The target is a bacterial secretion system C-terminal sorting domain-containing protein, possibly just one domain of it.

Target sequence: MYQNYPNPFNPSTTLRYSIPKESVVKLKIYNLLGKEVASLVNNSQPAGVYKYSFDGSNLSSGIYFIYLQAGDFVQTRKMTLLK

Starting antibody Fv, numbered sequentially along each chain: VH: QVQLQQSDAELVKPGASVKISCKASGYTSTFSEIHWVKQKPEQGLEWIGYIDIKDGSTKYNEKFKGKATLTADKSSSTAYMQLNSLTSEDSAVYFCKMGLPGYWGQGTTLTVSS VL: DIVMTQSQKFMSTSLGNRVSVTCKASQNVDDEVAWFQQKPGQSPKTLIYSASDRESGVPDRFTGSGSGTDFTLTINNVQSEDLAEYFCQQQLLRPLTFGGGTKLEIK

Backbone model:
Amino acid sequence: MYQNYPNPFNPSTTLRYSIPKESVVKLKIYNLLGKEVASLVNNSQPAGVYKYSFDGSNLSSGIYFIYLQAGDFVQTRKMTLLK
Amino acid sequence: QVQLQQSDAELVKPGASVKISCKASGYTSTFSEIHWVKQKPEQGLEWIGYIDIKDGSTKYNEKFKGKATLTADKSSSTAYMQLNSLTSEDSAVYFCKMGLPGYWGQGTTLTVSS
Amino acid sequence: DIVMTQSQKFMSTSLGNRVSVTCKASQNVDDEVAWFQQKPGQSPKTLIYSASDRESGVPDRFTGSGSGTDFTLTINNVQSEDLAEYFCQQQLLRPLTFGGGTKLEIK
């Protein structure tokens, strides 16, 4: 998974990742307290490269976690919303 | 701040089953996965598996399939781990842990004795 | 399974010193490594996630570094409350796996 761009962001950023083989994918955003604030993907995806726009307009400024699960692989990134 | 509260220590006989609880207190909304970890003093830490409290999905370390069963009650923000067919090898401290952020429960000591 | 190796089981140091705890992964885990502190008789506490990001409330004298296979937890200006065992964990590929731990003694 690539770092989101822009970062810091206001109010929108692009999330980009690649899946080397078909996998069940969960792409979620958590706040610093562990609350899920978005679920962008929760389904099977074929091998490929994916982009998703994330809109933080209704969220407070701060740090958020990007959580990506693809089968048994998990990756996390930190992103900063700066309004 | 979220706090993870685990059920009390258990003393049980071989062959029995036990169910350990892990309750999240603090903010009440959907949060990240709950992971379970076993600790024996001389064997270190072992990852048992996780459960997503929101949708009930689970993954297990193959070593613990058939031994551990993970369930959750979404409405009470409580995760459960049932351990079956207990032997002395199951005597350990068991922790629950939130995936993100990485908060830990206080641990539940399980003692299996005849 | 990915094996996480902490080559030093025990370390001894003095107050104010700098110590480094190392952890090696059997294969590339990118930056998906966490560090935990476990004081005697307590549950673990998360210090570091994603190799170098401090968990909220962790003093900045704890720093994490590394990527790929080689990771380091550095404790600057060691304090008496740092008497603990330190564990690394890879979080890239399930099953998640821990290092064997490093016990830090303070003289």

All structures and binding effects here are computational predictions, with no experimental measurements behind them.

## Trial 1: heavy 59, light 93

When heavy lysine 59 goes to arginine and light leucine 93 to proline, predicted binding falls sharply. In the starting design, heavy Lys59 forms a salt bridge with target Asp72, and light Leu93 rests against target Asp72 and Phe73. The variant cannot be placed reliably on the target. Arginine keeps the charge, whereas proline may distort CDR-L3, but neither change is tested alone.

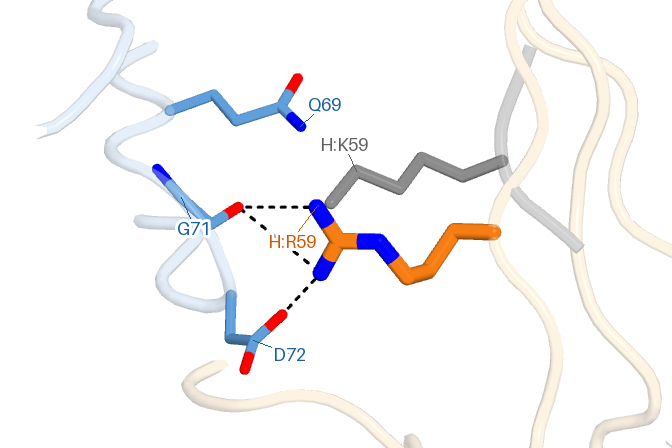
Heavy Lys59 to arginine near target Gln69, Gly71 and Asp72, with the old side chain gray, the new one orange and target residues blue. Each close-up shows one of several predicted models, with close polar atoms joined by dashes; some don't hold up in repeat predictions, and the text doesn't count them.

## Trial 2: heavy 33 and 100

Consider heavy glutamate 33 to histidine with heavy leucine 100 to valine. The pair badly hurts predicted binding. Heavy Glu33 hydrogen-bonds to target Tyr67, while heavy Leu100 covers target Phe65, Tyr67 and Thr76. No dependable bound structure emerges, so the cause is uncertain, though both changes disturb residues that meet the same tyrosine.

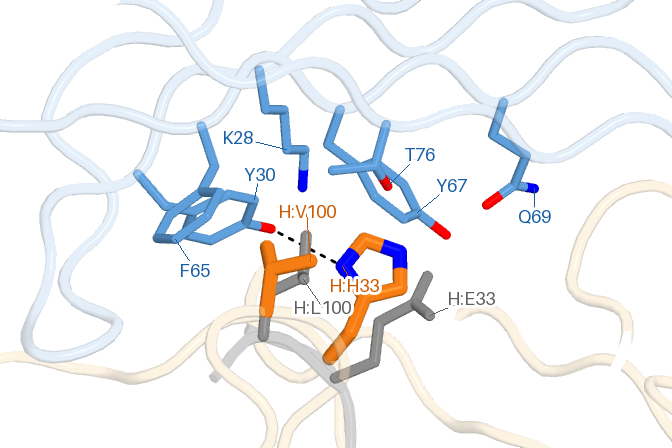
Heavy Glu33 to histidine and Leu100 to valine near target Phe65, Tyr67 and Thr76.

## Trial 3: heavy 28, light 31

The effect of heavy threonine 28 to aspartate and light aspartate 31 to glutamine is better predicted binding. Heavy position 28 makes no lasting contact before or after. Light position 31 trades a salt bridge with target Arg77 for a glancing touch, which does not itself explain the gain. Both changes enter the running best.

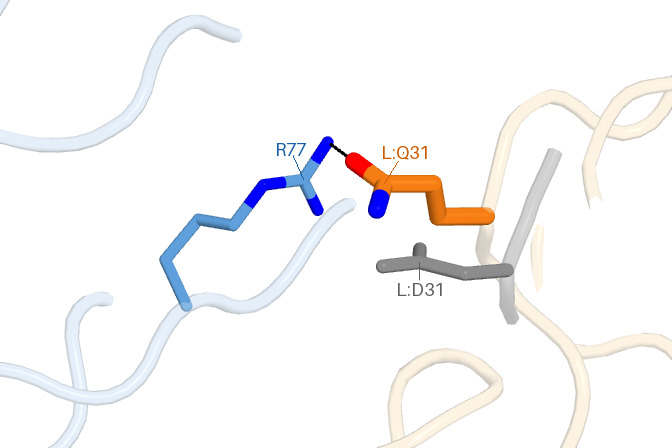
Light Asp31 to glutamine beside target Arg77.

## Trial 4: light 49 and 50

Introduced together, light tyrosine 49 to serine and serine 50 to tyrosine give a lower predicted affinity than the running best. Light position 49 loses its packing on target Phe65. Light position 50 gives up hydrogen bonds to target Thr76, instead bonding to and lying against target Arg77. Moving the ring along by one residue apparently fails to replace what is lost.

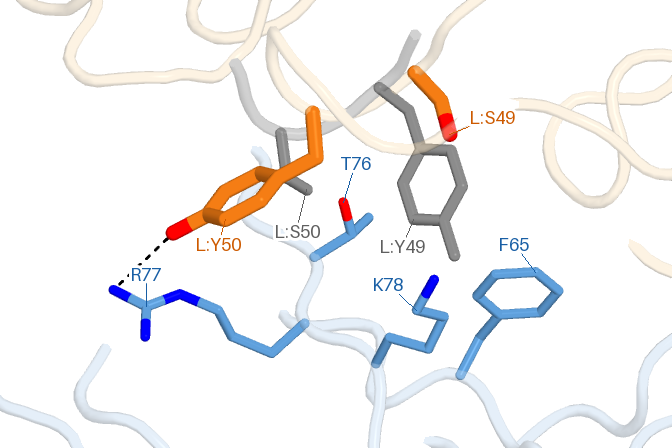
Light Tyr49 to serine and Ser50 to tyrosine near target Phe65, Thr76 and Arg77.

## Trial 5: light 32 and 91

With light glutamate 32 to glutamine and light glutamine 91 to glutamate, the binder is expected to bind less avidly. Light Gln32 still hydrogen-bonds to the target backbone but loses the salt bridge with target Arg77. Light Glu91, like its predecessor, only grazes target Val74. The charge thus moves from a complementary partner to a nonpolar neighbor, and either half could be costly.

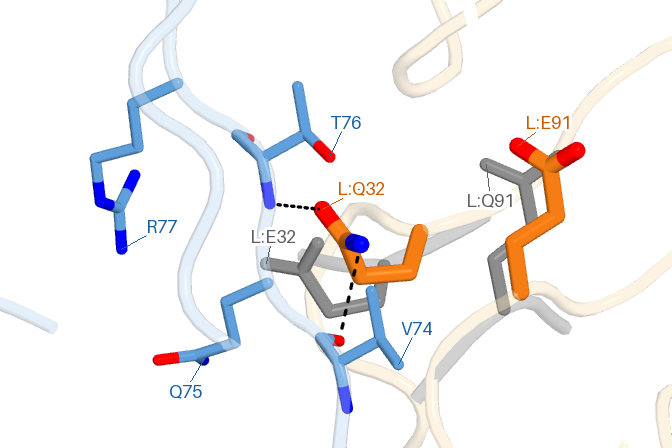
Light Glu32 to glutamine and Gln91 to glutamate near target Val74 and Arg77.

## Trial 6: light 92 and 96

Given light leucine 92 to tyrosine and leucine 96 to phenylalanine, predicted binding rises. Light Tyr92 preserves the packing on target Phe73 and Gln75 and the backbone hydrogen bond with target Val74. Light Phe96 reaches that valine, which leucine did not steadily do. The added nonpolar contact is a plausible cause, though the changes come as a pair. Both are carried forward.

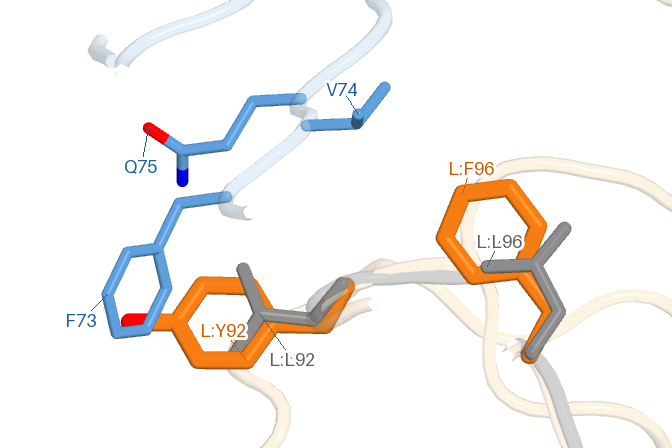
Light Leu92 to tyrosine and Leu96 to phenylalanine near target Phe73, Val74 and Gln75.

## Trial 7: light 31

When light glutamine 31 returns to aspartate, predicted binding goes down. Its salt bridge with target Arg77 reappears in place of glutamine's packing, but neighboring light Asp30 loses its own bridge to that arginine. With light Glu32 also close, another acid may simply compete. This isolated reversal supports keeping glutamine.

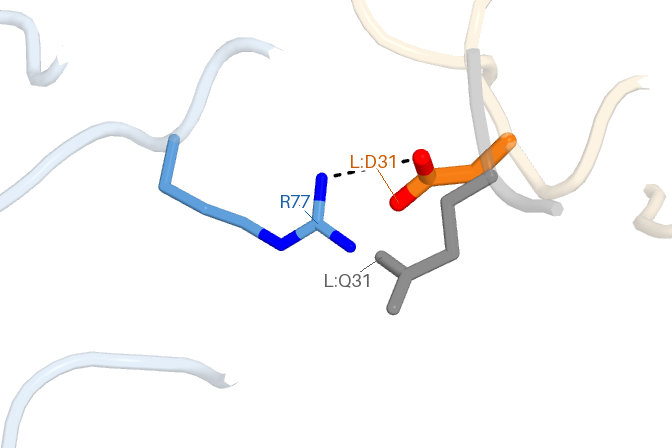
Light Gln31 to aspartate beside target Arg77.

## Trial 8: light 49

Next is light tyrosine 49 to phenylalanine. It leaves predicted binding about the same. Either ring sits against target Phe65 and Lys78, suggesting that the hydroxyl contributes little. The running best keeps tyrosine.

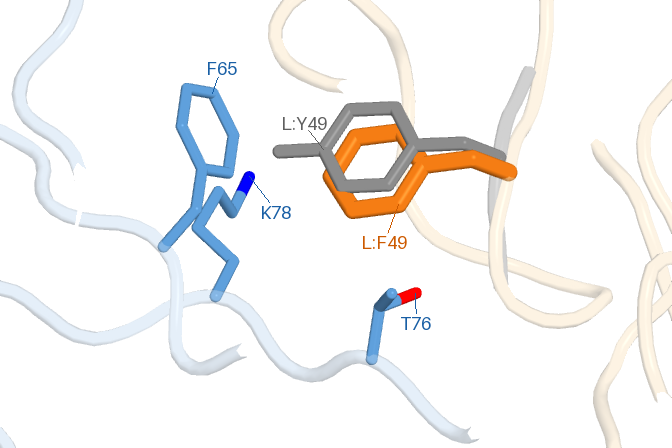
Light Tyr49 to phenylalanine near target Phe65 and Lys78.

## Trial 9: light 93 and 94

The effect of light leucine 93 to arginine and arginine 94 to asparagine is reduced predicted binding. Light Arg93 still meets target Phe73 but leaves Asp72. Light Asn94 retains the backbone hydrogen bond with target Asp72, yet loses arginine's bonds to target Tyr67 and Gln69, probably because it is too short. Either change could contribute.

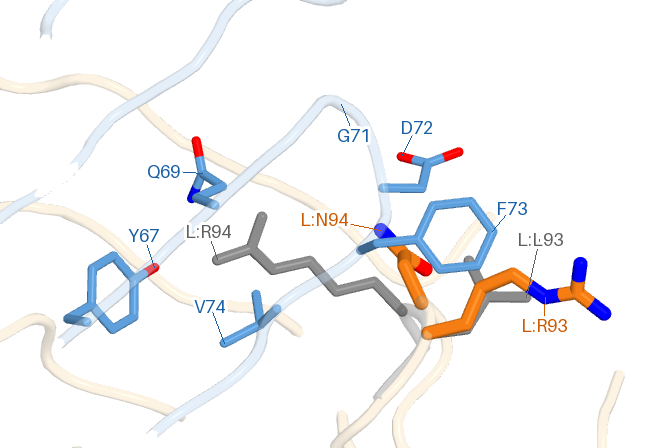
Light Leu93 to arginine and Arg94 to asparagine near target Tyr67, Gln69, Asp72 and Phe73.

## Trial 10: heavy 100

Introduced alone, heavy leucine 100 to glutamate compromises predicted affinity. Glutamate still touches target Phe65 and Thr76 but loses Tyr67. This largely aromatic patch probably suits leucine better than a carboxylate, which must shed water without gaining a salt bridge.

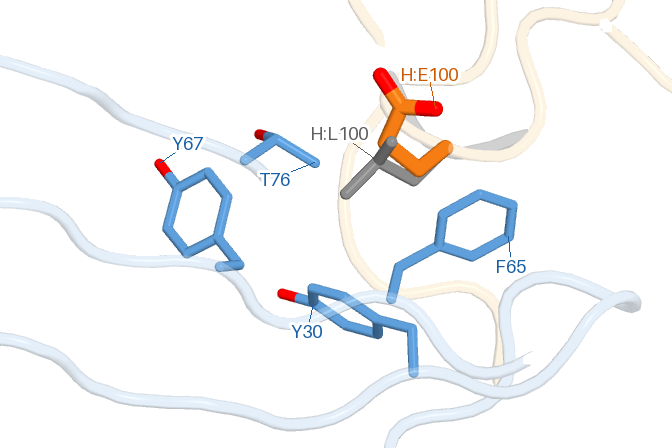
Heavy Leu100 to glutamate near target Phe65, Tyr67 and Thr76.

## Trial 11: heavy 30

With heavy threonine 30 to glutamate, the binder is expected to bind much as before. Both residues only brush target Gly34, Lys35 and Glu36, and the new acid forms no salt bridge with the lysine. The position appears peripheral, and threonine stays.

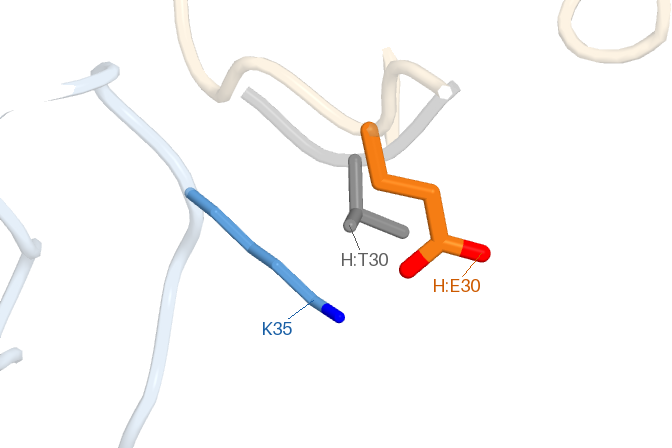
Heavy Thr30 to glutamate beside target Lys35.

## Trial 12: light 96

Given light phenylalanine 96 to isoleucine, predicted binding drops steeply. Contact between this position and target Val74 disappears, and light Arg94 shifts its packing from target Asp72 to Val74. Neither isoleucine nor the original leucine holds steady contact, so the ring's reach seems to matter beyond hydrophobicity alone.

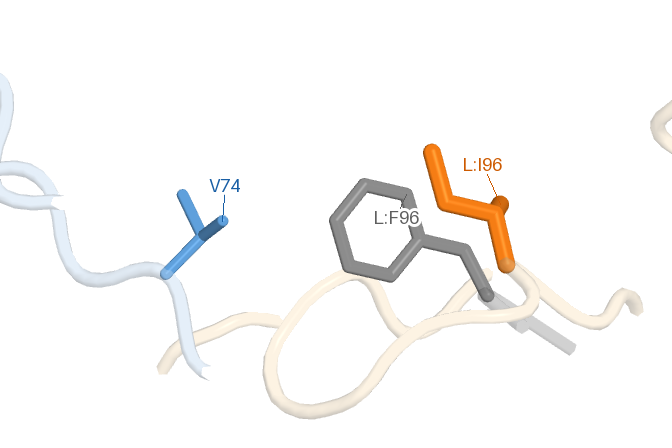
Light Phe96 to isoleucine beside target Val74.

## Trial 13: heavy 99

When heavy glycine 99 becomes alanine, predicted binding goes up. The added methyl only just meets target Tyr67. Heavy Glu33 gains a hydrogen bond to target Gln69, while light Arg94 loses its bond to target Tyr67. Alanine may fill a small gap or steady CDR-H3, though the contacts do not settle this. It joins the running best.

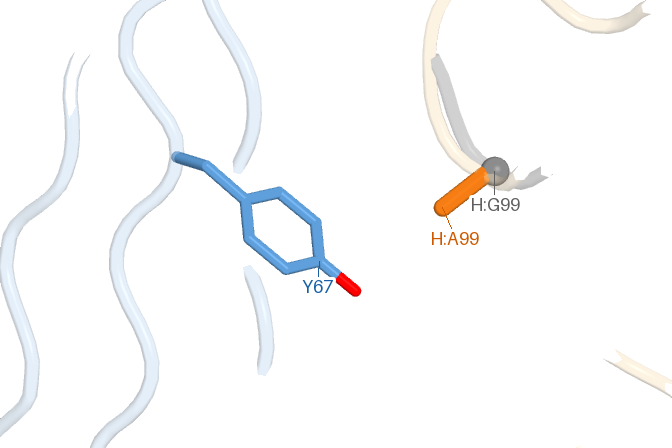
Heavy Gly99 to alanine beside target Tyr67.

## Trial 14: heavy 33, light 53

Now take heavy glutamate 33 to leucine with light aspartate 53 to alanine. Together they greatly weaken predicted binding. Heavy Leu33 still leans on target Tyr67 but cannot keep the hydrogen bonds to it and to Gln69. Light Ala53 loses both packing and the salt bridge with target Lys78. Each change removes polar pairing, and their shares cannot be separated.

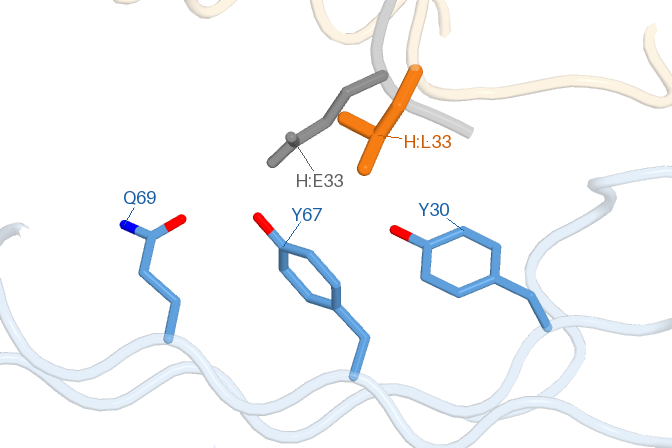
Heavy Glu33 to leucine near target Tyr30, Tyr67 and Gln69.

## Trial 15: light 32 and 50

The effect of light glutamate 32 to asparagine and serine 50 to tryptophan is far poorer predicted binding. In the running best, both positions hydrogen-bond to the backbone of target Thr76, and light Glu32 also pairs with target Arg77. The variant has no trustworthy bound arrangement. Lost charge, shorter reach or crowding by tryptophan could each be responsible.

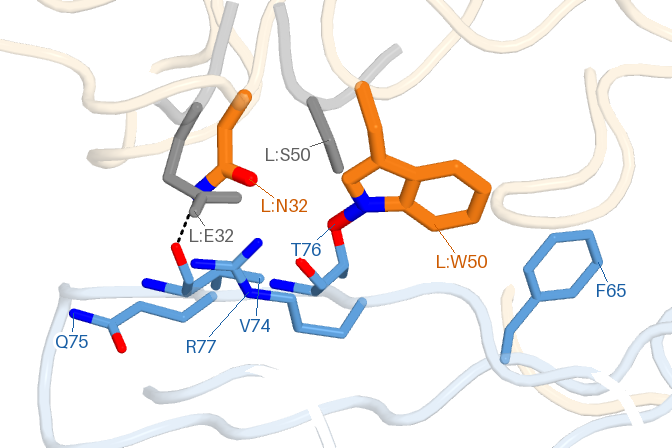
Light Glu32 to asparagine and Ser50 to tryptophan near target Gln75, Thr76 and Arg77.

## The final design and its interface

The best design comes from trial 13, with a confidently modelled interface and predicted binding far better than the start. It carries heavy Asp28 and Ala99 and light Gln31, Tyr92 and Phe96.

Final sequence: VH: QVQLQQSDAELVKPGASVKISCKASGYDSTFSEIHWVKQKPEQGLEWIGYIDIKDGSTKYNEKFKGKATLTADKSSSTAYMQLNSLTSEDSAVYFCKMALPGYWGQGTTLTVSS VL: DIVMTQSQKFMSTSLGNRVSVTCKASQNVDQEVAWFQQKPGQSPKTLIYSASDRESGVPDRFTGSGSGTDFTLTINNVQSEDLAEYFCQQQYLRPFTFGGGTKLEIK

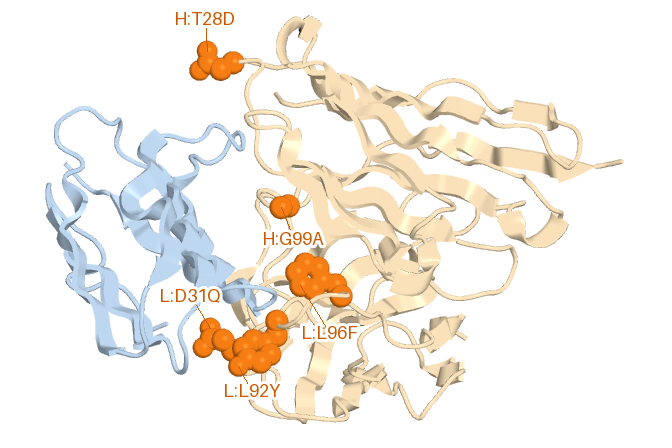
The final complex, with the target pale blue, the binder pale orange and side chains that differ from the start as orange spheres.

The predictions favor nonpolar cover for the target's exposed strands: leucine at heavy 100 over target Phe65 and Tyr67, alanine beside it at heavy 99, and phenylalanine at light 96 reaching target Val74. At light 49, tyrosine or phenylalanine serves against target Phe65. Light Tyr92 and Leu93 cover target Phe73, though their individual worth is untested.

Around that core, the favored designs keep heavy Glu33 and light Arg94 hydrogen-bonding to target Gln69, small light Ser50 at target Thr76, and salt bridges from light Glu32 to target Arg77, light Asp53 to target Lys78 and heavy Lys59 to target Asp72. Evidence for these comes from paired changes. Single changes argue more directly against an acid at heavy 100, isoleucine at light 96 and aspartate at light 31, where the predictions prefer neutral glutamine beside the acids already serving target Arg77.